# Fitting a nanobody to a ParE-like toxin domain

How does a binder cover greasy side chains without stranding the charges beside them? This site on a bacterial ParE-like toxin domain-containing protein mixes hydrophobic residues with arginines and glutamates, which are costly to pull out of water unless they find a partner.

The target sequence: MTSRTTERFRSAYANLPDQVRRRVREAYRRFRDNPRHPSLQFRQVHTARPIYSARVGLGYRALAVIEGELIIWFWIGTHAEYDRLLRSL

The starting nanobody: EVQLVESGGGVVQPGGSLRLSCAASGSSFDIYFSYWYRQAAGIERELIATIFDEGIIYYVDSVKGRFTISRDNSENTMYLQMNSLRAEDTGLYYCAAIARVGGGLKAYWGQGTLVTVSS

Modelled complex:
Amino acid sequence: MTSRTTERFRSAYANLPDQVRRRVREAYRRFRDNPRHPSLQFRQVHTARPIYSARVGLGYRALAVIEGELIIWFWIGTHAEYDRLLRSL
Amino acid sequence: EVQLVESGGGVVQPGGSLRLSCAASGSSFDIYFSYWYRQAAGIERELIATIFDEGIIYYVDSVKGRFTISRDNSENTMYLQMNSLRAEDTGLYYCAAIARVGGGLKAYWGQGTLVTVSS
Repeated sequence: MTSRTTERFRSAYANLPDQVRRRVREAYRRFRDNPRHPSLQFRQVHTARPIYSARVGLGYRALAVIEGELIIWFWIGTHAEYDRLLRSL
Repeated sequence: EVQLVESGGGVVQPGGSLRLSCAASGSSFDIYFSYWYRQAAGIERELIATIFDEGIIYYVDSVKGRFTISRDNSENTMYLQMNSLRAEDTGLYYCAAIARVGGGLKAYWGQGTLVTVSS
């Protein structure tokens, strides 16, 4: 599975606090090694599109779309923002 | 709020071409990615193509090489160029988008445009 990020994801990441950015990098390493790592809680959260959620820690989550062998991370934010987003999906 | 409106469907012979359009309208929206689904009678919608905000594109195998997705950001319009059409491409084609509206992301859907490929 090949991982890519959107420009919007990269911009959001760049604006995160340093401590959160370190946790994102740690979460990505865990994901790369094992997408089913329990700390990630990686799961599908939308039925119309294979939109998946991963837990980053420090109250942050990331969203991705899986297309064949490609996973595309398109959003990262706080759990509060995530909850609002899921209700609109 | 965002409205998506598809157009460009019609009747075409096998081997023919059609260009579908998906126009987005509304206030203060920012599209993260857009995609096309199609639905043949009596079956679930099938994702066929996706375009992300920086031009990352995905196609399902059944349309790869025949269909081309593109976007004109100046007109908030996404396109699907369909070439070498086959009878099995017949169906209702929907556009959809994930967009930020105000403080949150939402999914939006069009009403669909019918494509019929027949002799």

Every structure and outcome here is a computed prediction, with no experiment behind it. Residues are numbered sequentially along each chain, not by an antibody scheme. All swaps are in the binder, and each variant is compared with its parent, the best design so far.

## I56->F/R100->E

Q: Is the interaction likely to be reinforced by I56->F/R100->E?

A: Yes, likely reinforced, and this becomes the parent. In CDR2, I56 rests against target R4 alone, while the broader F56 also reaches target T6 and I72. In CDR3, R100 grazes target W75 and E100 has no consistent partner. Extra burial by the ring may help, as may less positive charge near an arginine-rich site, but the two cannot be separated.

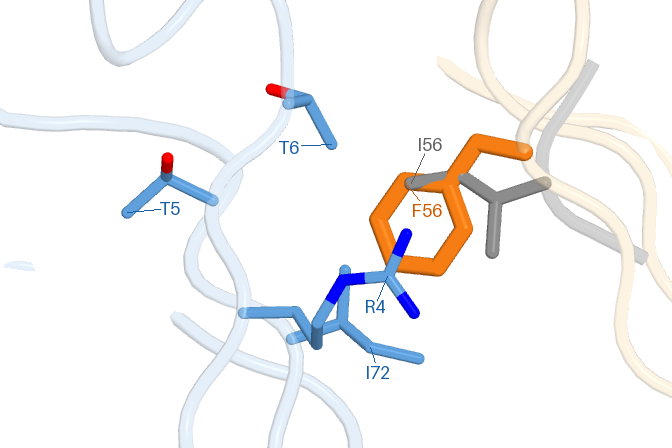
I56->F beside target R4, T5, T6 and I72, with the old side chain gray, the new one orange and target residues blue. In every panel, a dashed line is a polar contact in that particular model; the text follows the consensus of the predictions, so the two can differ.

## F52->Y/L105->F

Q: Should F52->Y/L105->F be considered a downgrade?

A: Yes, a large predicted downgrade, so the parent stays. F52 in CDR2 covers target T6, V65 and I72, and L105 in CDR3 nestles among target F74, L85 and L89. The variant cannot be placed reliably. An added hydroxyl or a bulkier ring may overfill these mostly nonpolar spots.

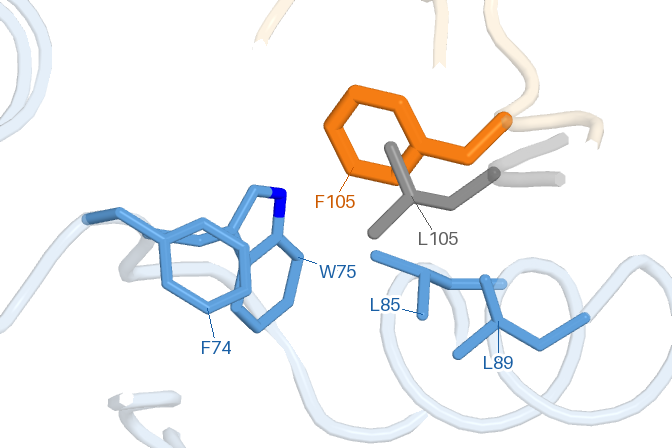
L105->F with target F74, W75, L85 and L89.

## F52->L

Q: How does F52->L alter the interaction?

A: The predicted interaction is diminished, and F52 stays. Leucine keeps target I72 but gives up T6 and V65, and binder T50 loses its hydrogen bond to target E67. New polar contacts elsewhere do not compensate, suggesting that the ring's breadth matters as well as its greasiness.

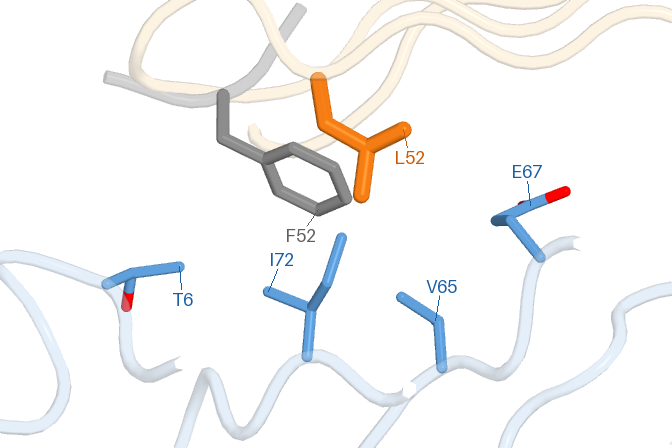
F52->L with target T6, V65, E67 and I72.

## Y35->L/L105->R

Q: Is Y35->L/L105->R likely to reinforce binding?

A: No, it is predicted to undermine it badly, and is dropped. In the parent, Y35 in CDR1 leans on target R49, and L105 sits in its hydrophobic cluster. No dependable arrangement emerges for the variant. Burying arginine's charge is a plausible cost, though losing the tyrosine ring could also matter.

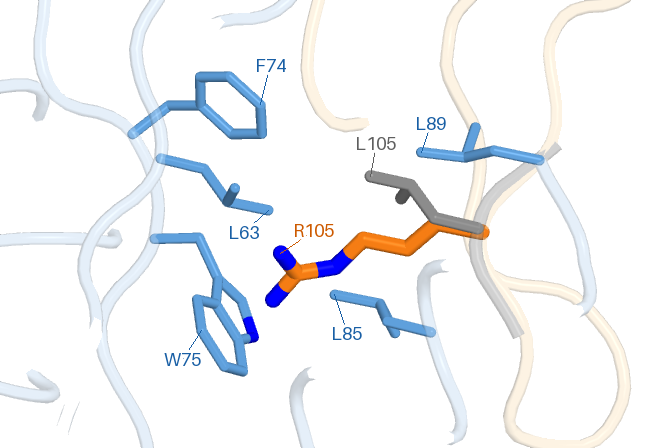
L105->R laid onto the parent's pose, with target L63, F74, W75, L85 and L89.

## G104->S

Q: Is G104->S a step down from the parent?

A: Yes, a predicted step down, so glycine stays. G104 in CDR3 skims target L85 and S88. Serine adds only a glancing touch on target R84, while binder D53 loses contact with target E7. These small shifts do not clearly explain the result.

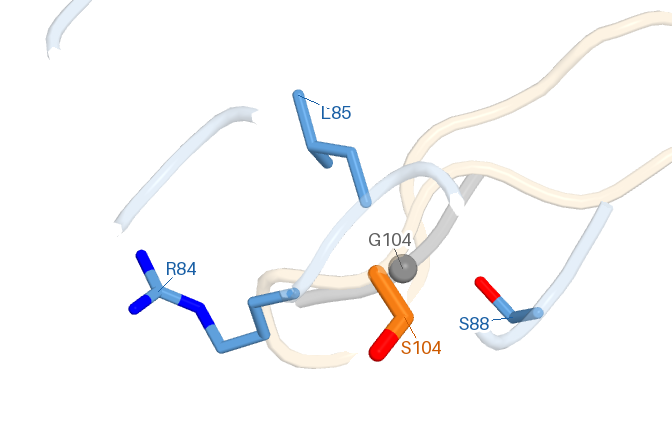
G104->S with target R84, L85 and S88.

## Y32->F/F33->P

Q: What does Y32->F/F33->P do to the interaction?

A: The modelled interaction is greatly diminished, and the parent stands. In CDR1, Y32 lies against target R8, F74 and W75, and F33 against target R49, V65 and F74. The variant has no trustworthy placement. Proline removes a ring and constrains the backbone, which looks more disruptive than losing a hydroxyl, but neither swap is isolated.

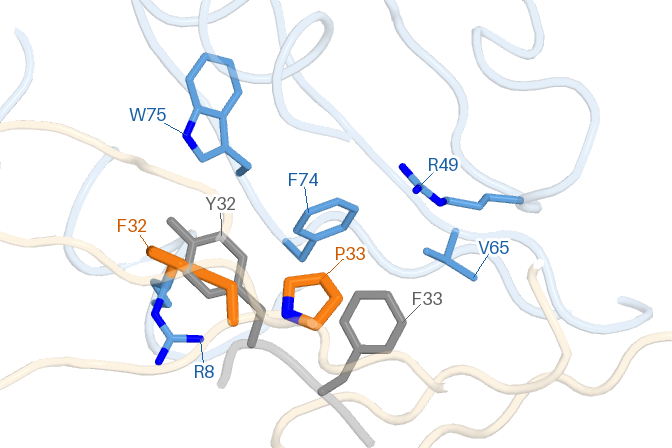
Y32->F/F33->P with target R8, R49, V65, F74 and W75.

## T50->S/G103->D

Q: Is the interaction likely to be reinforced by T50->S/G103->D?

A: No, likely undermined, and neither swap is kept. T50 in CDR2 hydrogen-bonds to target E67, which S50 only brushes. In CDR3, G103 grazes target L85, whereas D103 settles against target R84. That pairing of opposite charges may be outweighed by the lost bond or by losing glycine's flexibility.

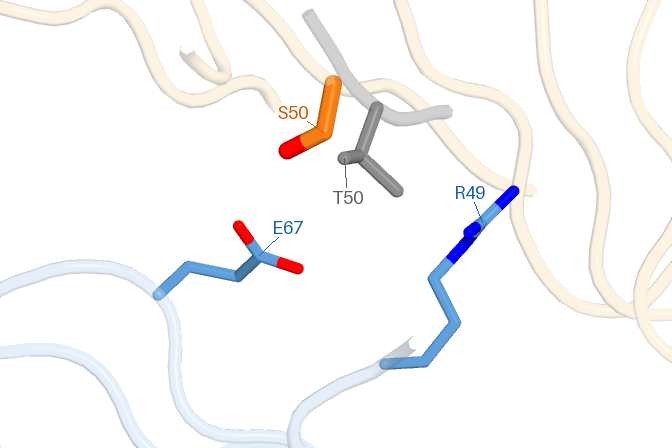
T50->S with target R49 and E67.

## E54->D/A107->Y

Q: Should E54->D/A107->Y count as a downgrade?

A: No, a predicted upgrade, and the new parent. E54 in CDR2 has no stable partner in the outgoing parent, but the shorter D54 meets target T6 and E7 and hydrogen-bonds to the latter's backbone. In CDR3, A107 hardly reaches target H46, while Y107 rests on target A48. Binder D53 also gains a salt bridge to target R8, although some other contacts go. Either swap could be responsible.

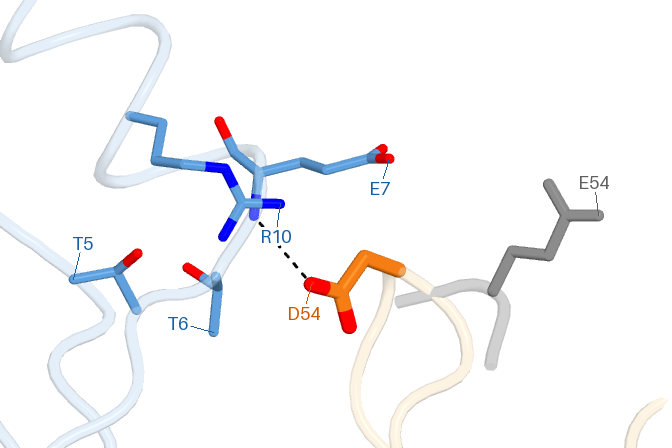
E54->D with target T5, T6, E7 and R10.

## G104->S alongside D54 and Y107

Q: How does G104->S alter the interaction in this parent?

A: The predicted interaction is essentially unaltered, and glycine is retained. G104 lightly touches target R84 and L85, while serine presses against target L85 and hydrogen-bonds to target S88. The new bond may only repay the cost of shedding water. Evidently the same swap can fare differently in different parents.

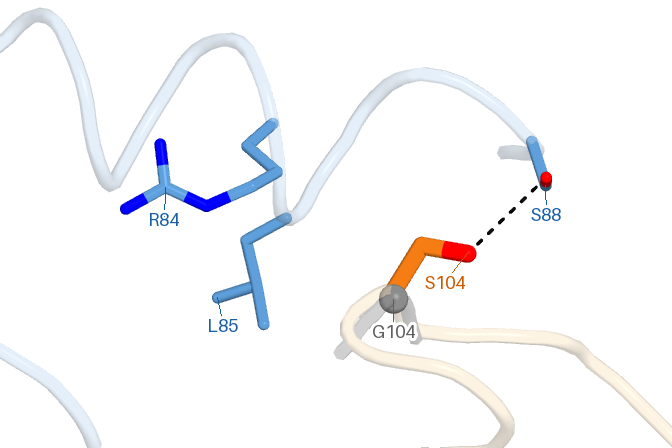
G104->S beside target R84, L85 and S88.

## Y32->F/Y58->K

Q: Is Y32->F/Y58->K likely to strengthen the interaction?

A: No, it is predicted to weaken it severely, and is discarded. Y32 contacts target R8 and F74. Y58 in CDR2 lies over target E67 and G68, hydrogen-bonding to the glycine's backbone. Lysine might seem a natural partner for a glutamate, yet the variant finds no convincing pose. The missing ring at binder position 58 or the missing hydroxyl at 32 could be the cause.

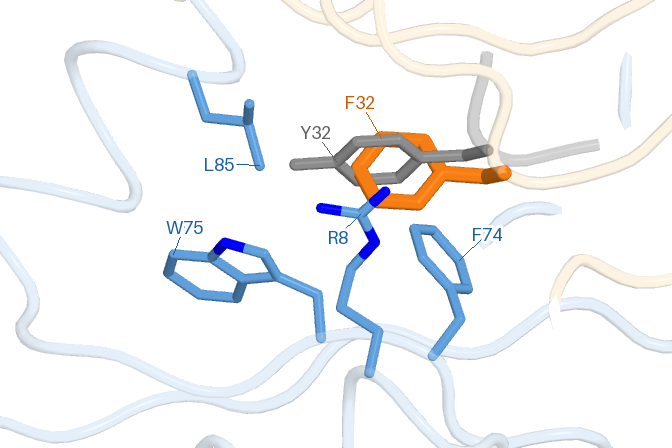
Y32->F with target R8, F74, W75 and L85.

## F33->P/I57->A

Q: Is F33->P/I57->A a downgrade from the parent?

A: Yes, a steep predicted downgrade, so nothing carries forward. F33 spans target R49, V65 and F74, whereas I57 in CDR2 makes no lasting target contact. The variant's placement is uncertain. Suspicion again falls on proline, though I57 might support the nanobody's own fold.

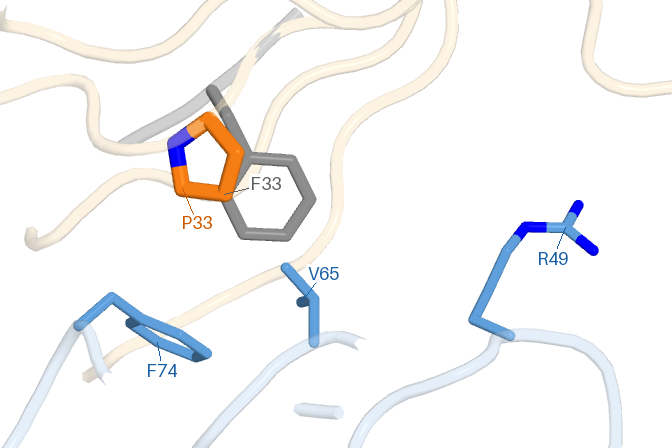
F33->P with target R49, V65 and F74.

## D30->S

Q: What effect does D30->S have on the interaction?

A: Predicted binding is diminished, and D30 stays. This CDR1 aspartate forms a salt bridge with target R8, on a helix, while serine offers that arginine only a hydrogen bond. Since the swap comes alone, it suggests that the negative charge itself is useful here.

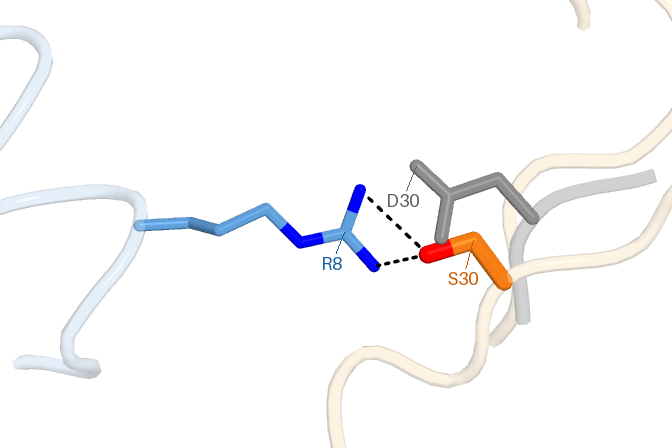
D30->S with target R8.

## T50->Y/D54->S

Q: Is binding likely to be reinforced by T50->Y/D54->S?

A: No, it is predicted to be heavily undermined, and the parent remains. T50 hydrogen-bonds to target R49 and E67; Y50 instead lies against target E67 and I72 without those bonds. Unlike D54, S54 misses target T6 and the backbone bond to E7, though it still touches that residue. Binder F52 also loses target V65, so tyrosine may be crowding its neighbours.

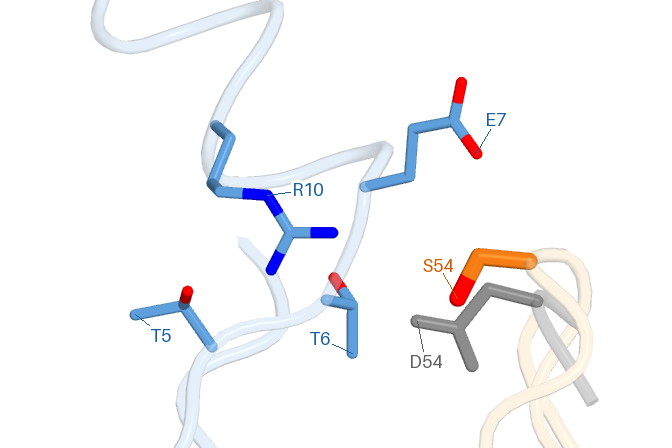
D54->S with target T5, T6, E7 and R10.

## F33->P/F52->Y

Q: Should F33->P/F52->Y be considered a step down?

A: Yes, a big predicted step down, and both phenylalanines stay. Their rings share target V65, with F33 also reaching target R49 and F74, and F52 target I72. The variant yields no reliable complex to inspect. Both swaps have appeared in poorly ranked pairs already, but their separate costs remain unknown.

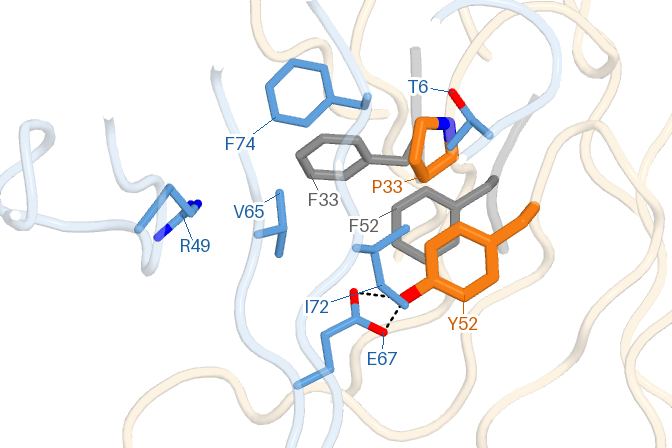
F33->P/F52->Y with target T6, R49, V65, E67, I72 and F74.

## I98->L

Q: How does I98->L change the interaction?

A: The predicted interaction is enhanced, and this variant becomes the parent. I98 in CDR3 only grazes target I51, while L98 sits against target F74. Binder L105 also gains contact with that ring and a backbone hydrogen bond to target L89, though a few contacts elsewhere lapse. The two side chains are the same size, so moving the branch point probably improves the fit.

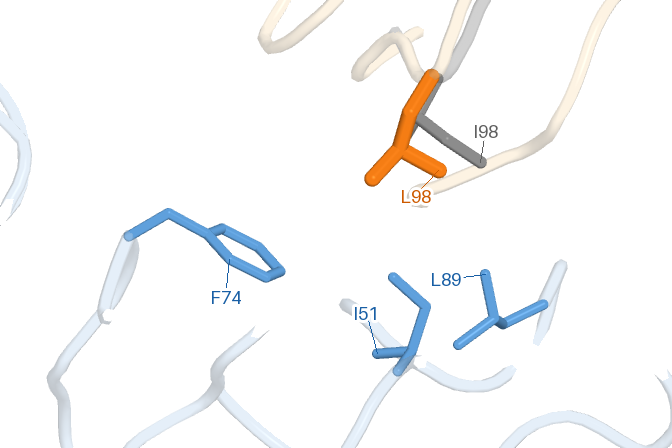
I98->L with target I51, F74 and L89.

## F56->N/Y107->T

Q: Is F56->N/Y107->T likely to reinforce the interaction?

A: No, it is predicted to undermine it, and is set aside. F56 covers target R4 and L70, while N56 holds on to nothing. Y107 spreads across target H46, R49, I51 and L89, while T107 makes just a hydrogen bond to target H46. Small polar groups seem unable to replace the rings' coverage, although the loss cannot be divided between them.

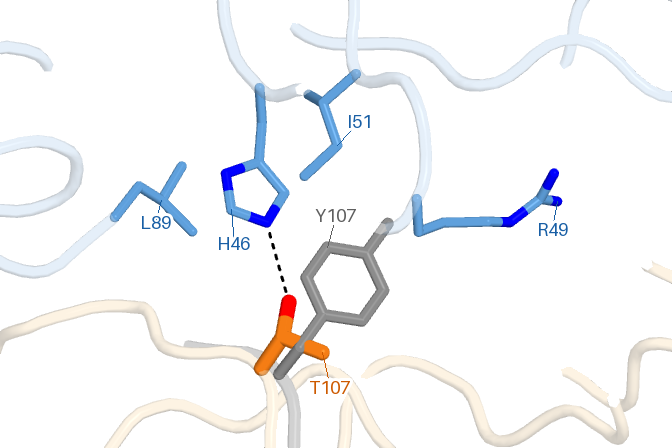
Y107->T with target H46, R49, I51 and L89.

## T50->S/Y58->W

Q: Does T50->S/Y58->W amount to a downgrade?

A: Yes, a predicted downgrade, so the parent is kept. S50 preserves threonine's hydrogen bond to target E67 but not its close packing. W58 lies against that glutamate as Y58 does and adds a bond to its backbone, while binder F52 loses target V65. Both S50 variants fare worse, hinting that threonine's methyl group matters, but each carries another swap.

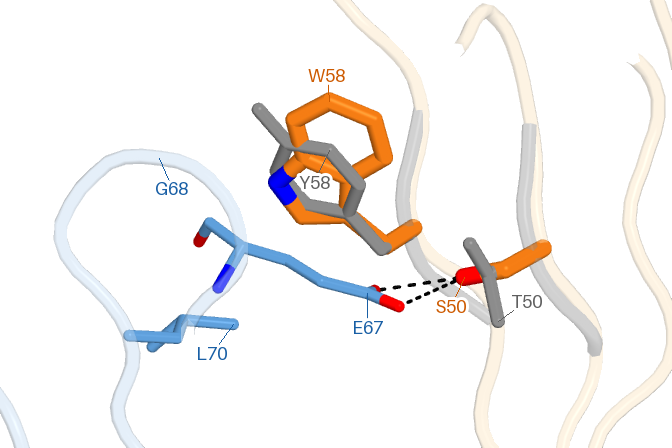
T50->S/Y58->W with target E67, G68 and L70.

## The resulting design

The best design overall carries E54->D/I56->F/I98->L/R100->E/A107->Y. It is predicted to bind far better than the start, and its interface is modelled with confidence.

Its sequence: EVQLVESGGGVVQPGGSLRLSCAASGSSFDIYFSYWYRQAAGIERELIATIFDDGFIYYVDSVKGRFTISRDNSENTMYLQMNSLRAEDTGLYYCAALAEVGGGLKYYWGQGTLVTVSS

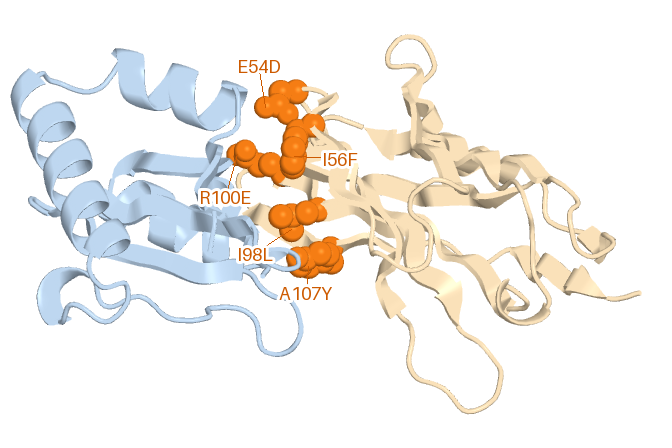
The whole final complex, with the target pale blue, the binder pale orange and side chains that differ from the start as orange spheres.

## What this target wants

The predictions favor closely fitted hydrophobic cover for the target's strand residues V65, I72 and F74, supplied by binder Y32, F33, F52, L98 and L105. Single swaps support phenylalanine over leucine at 52 and leucine over isoleucine at 98. Paired swaps suggest keeping aromatic rings around this core: F56 against target R4 and L70, Y58 against target E67, and Y107 across target H46, R49, I51 and L89.

For the polar residues, the predictions favor compact partners. Binder D30 and D53 form salt bridges with target R8, binder D54 bonds to the backbone of target E7, and binder T50 bonds to target E67.

They argue against trading the binder's charge at 30 for serine, and show no benefit from serine at 104. Proline at 33, phenylalanine at 32, tyrosine at 50 or 52, lysine at 58, and phenylalanine or arginine at 105 also look best avoided, with the caveat that each appears only in combination with another swap.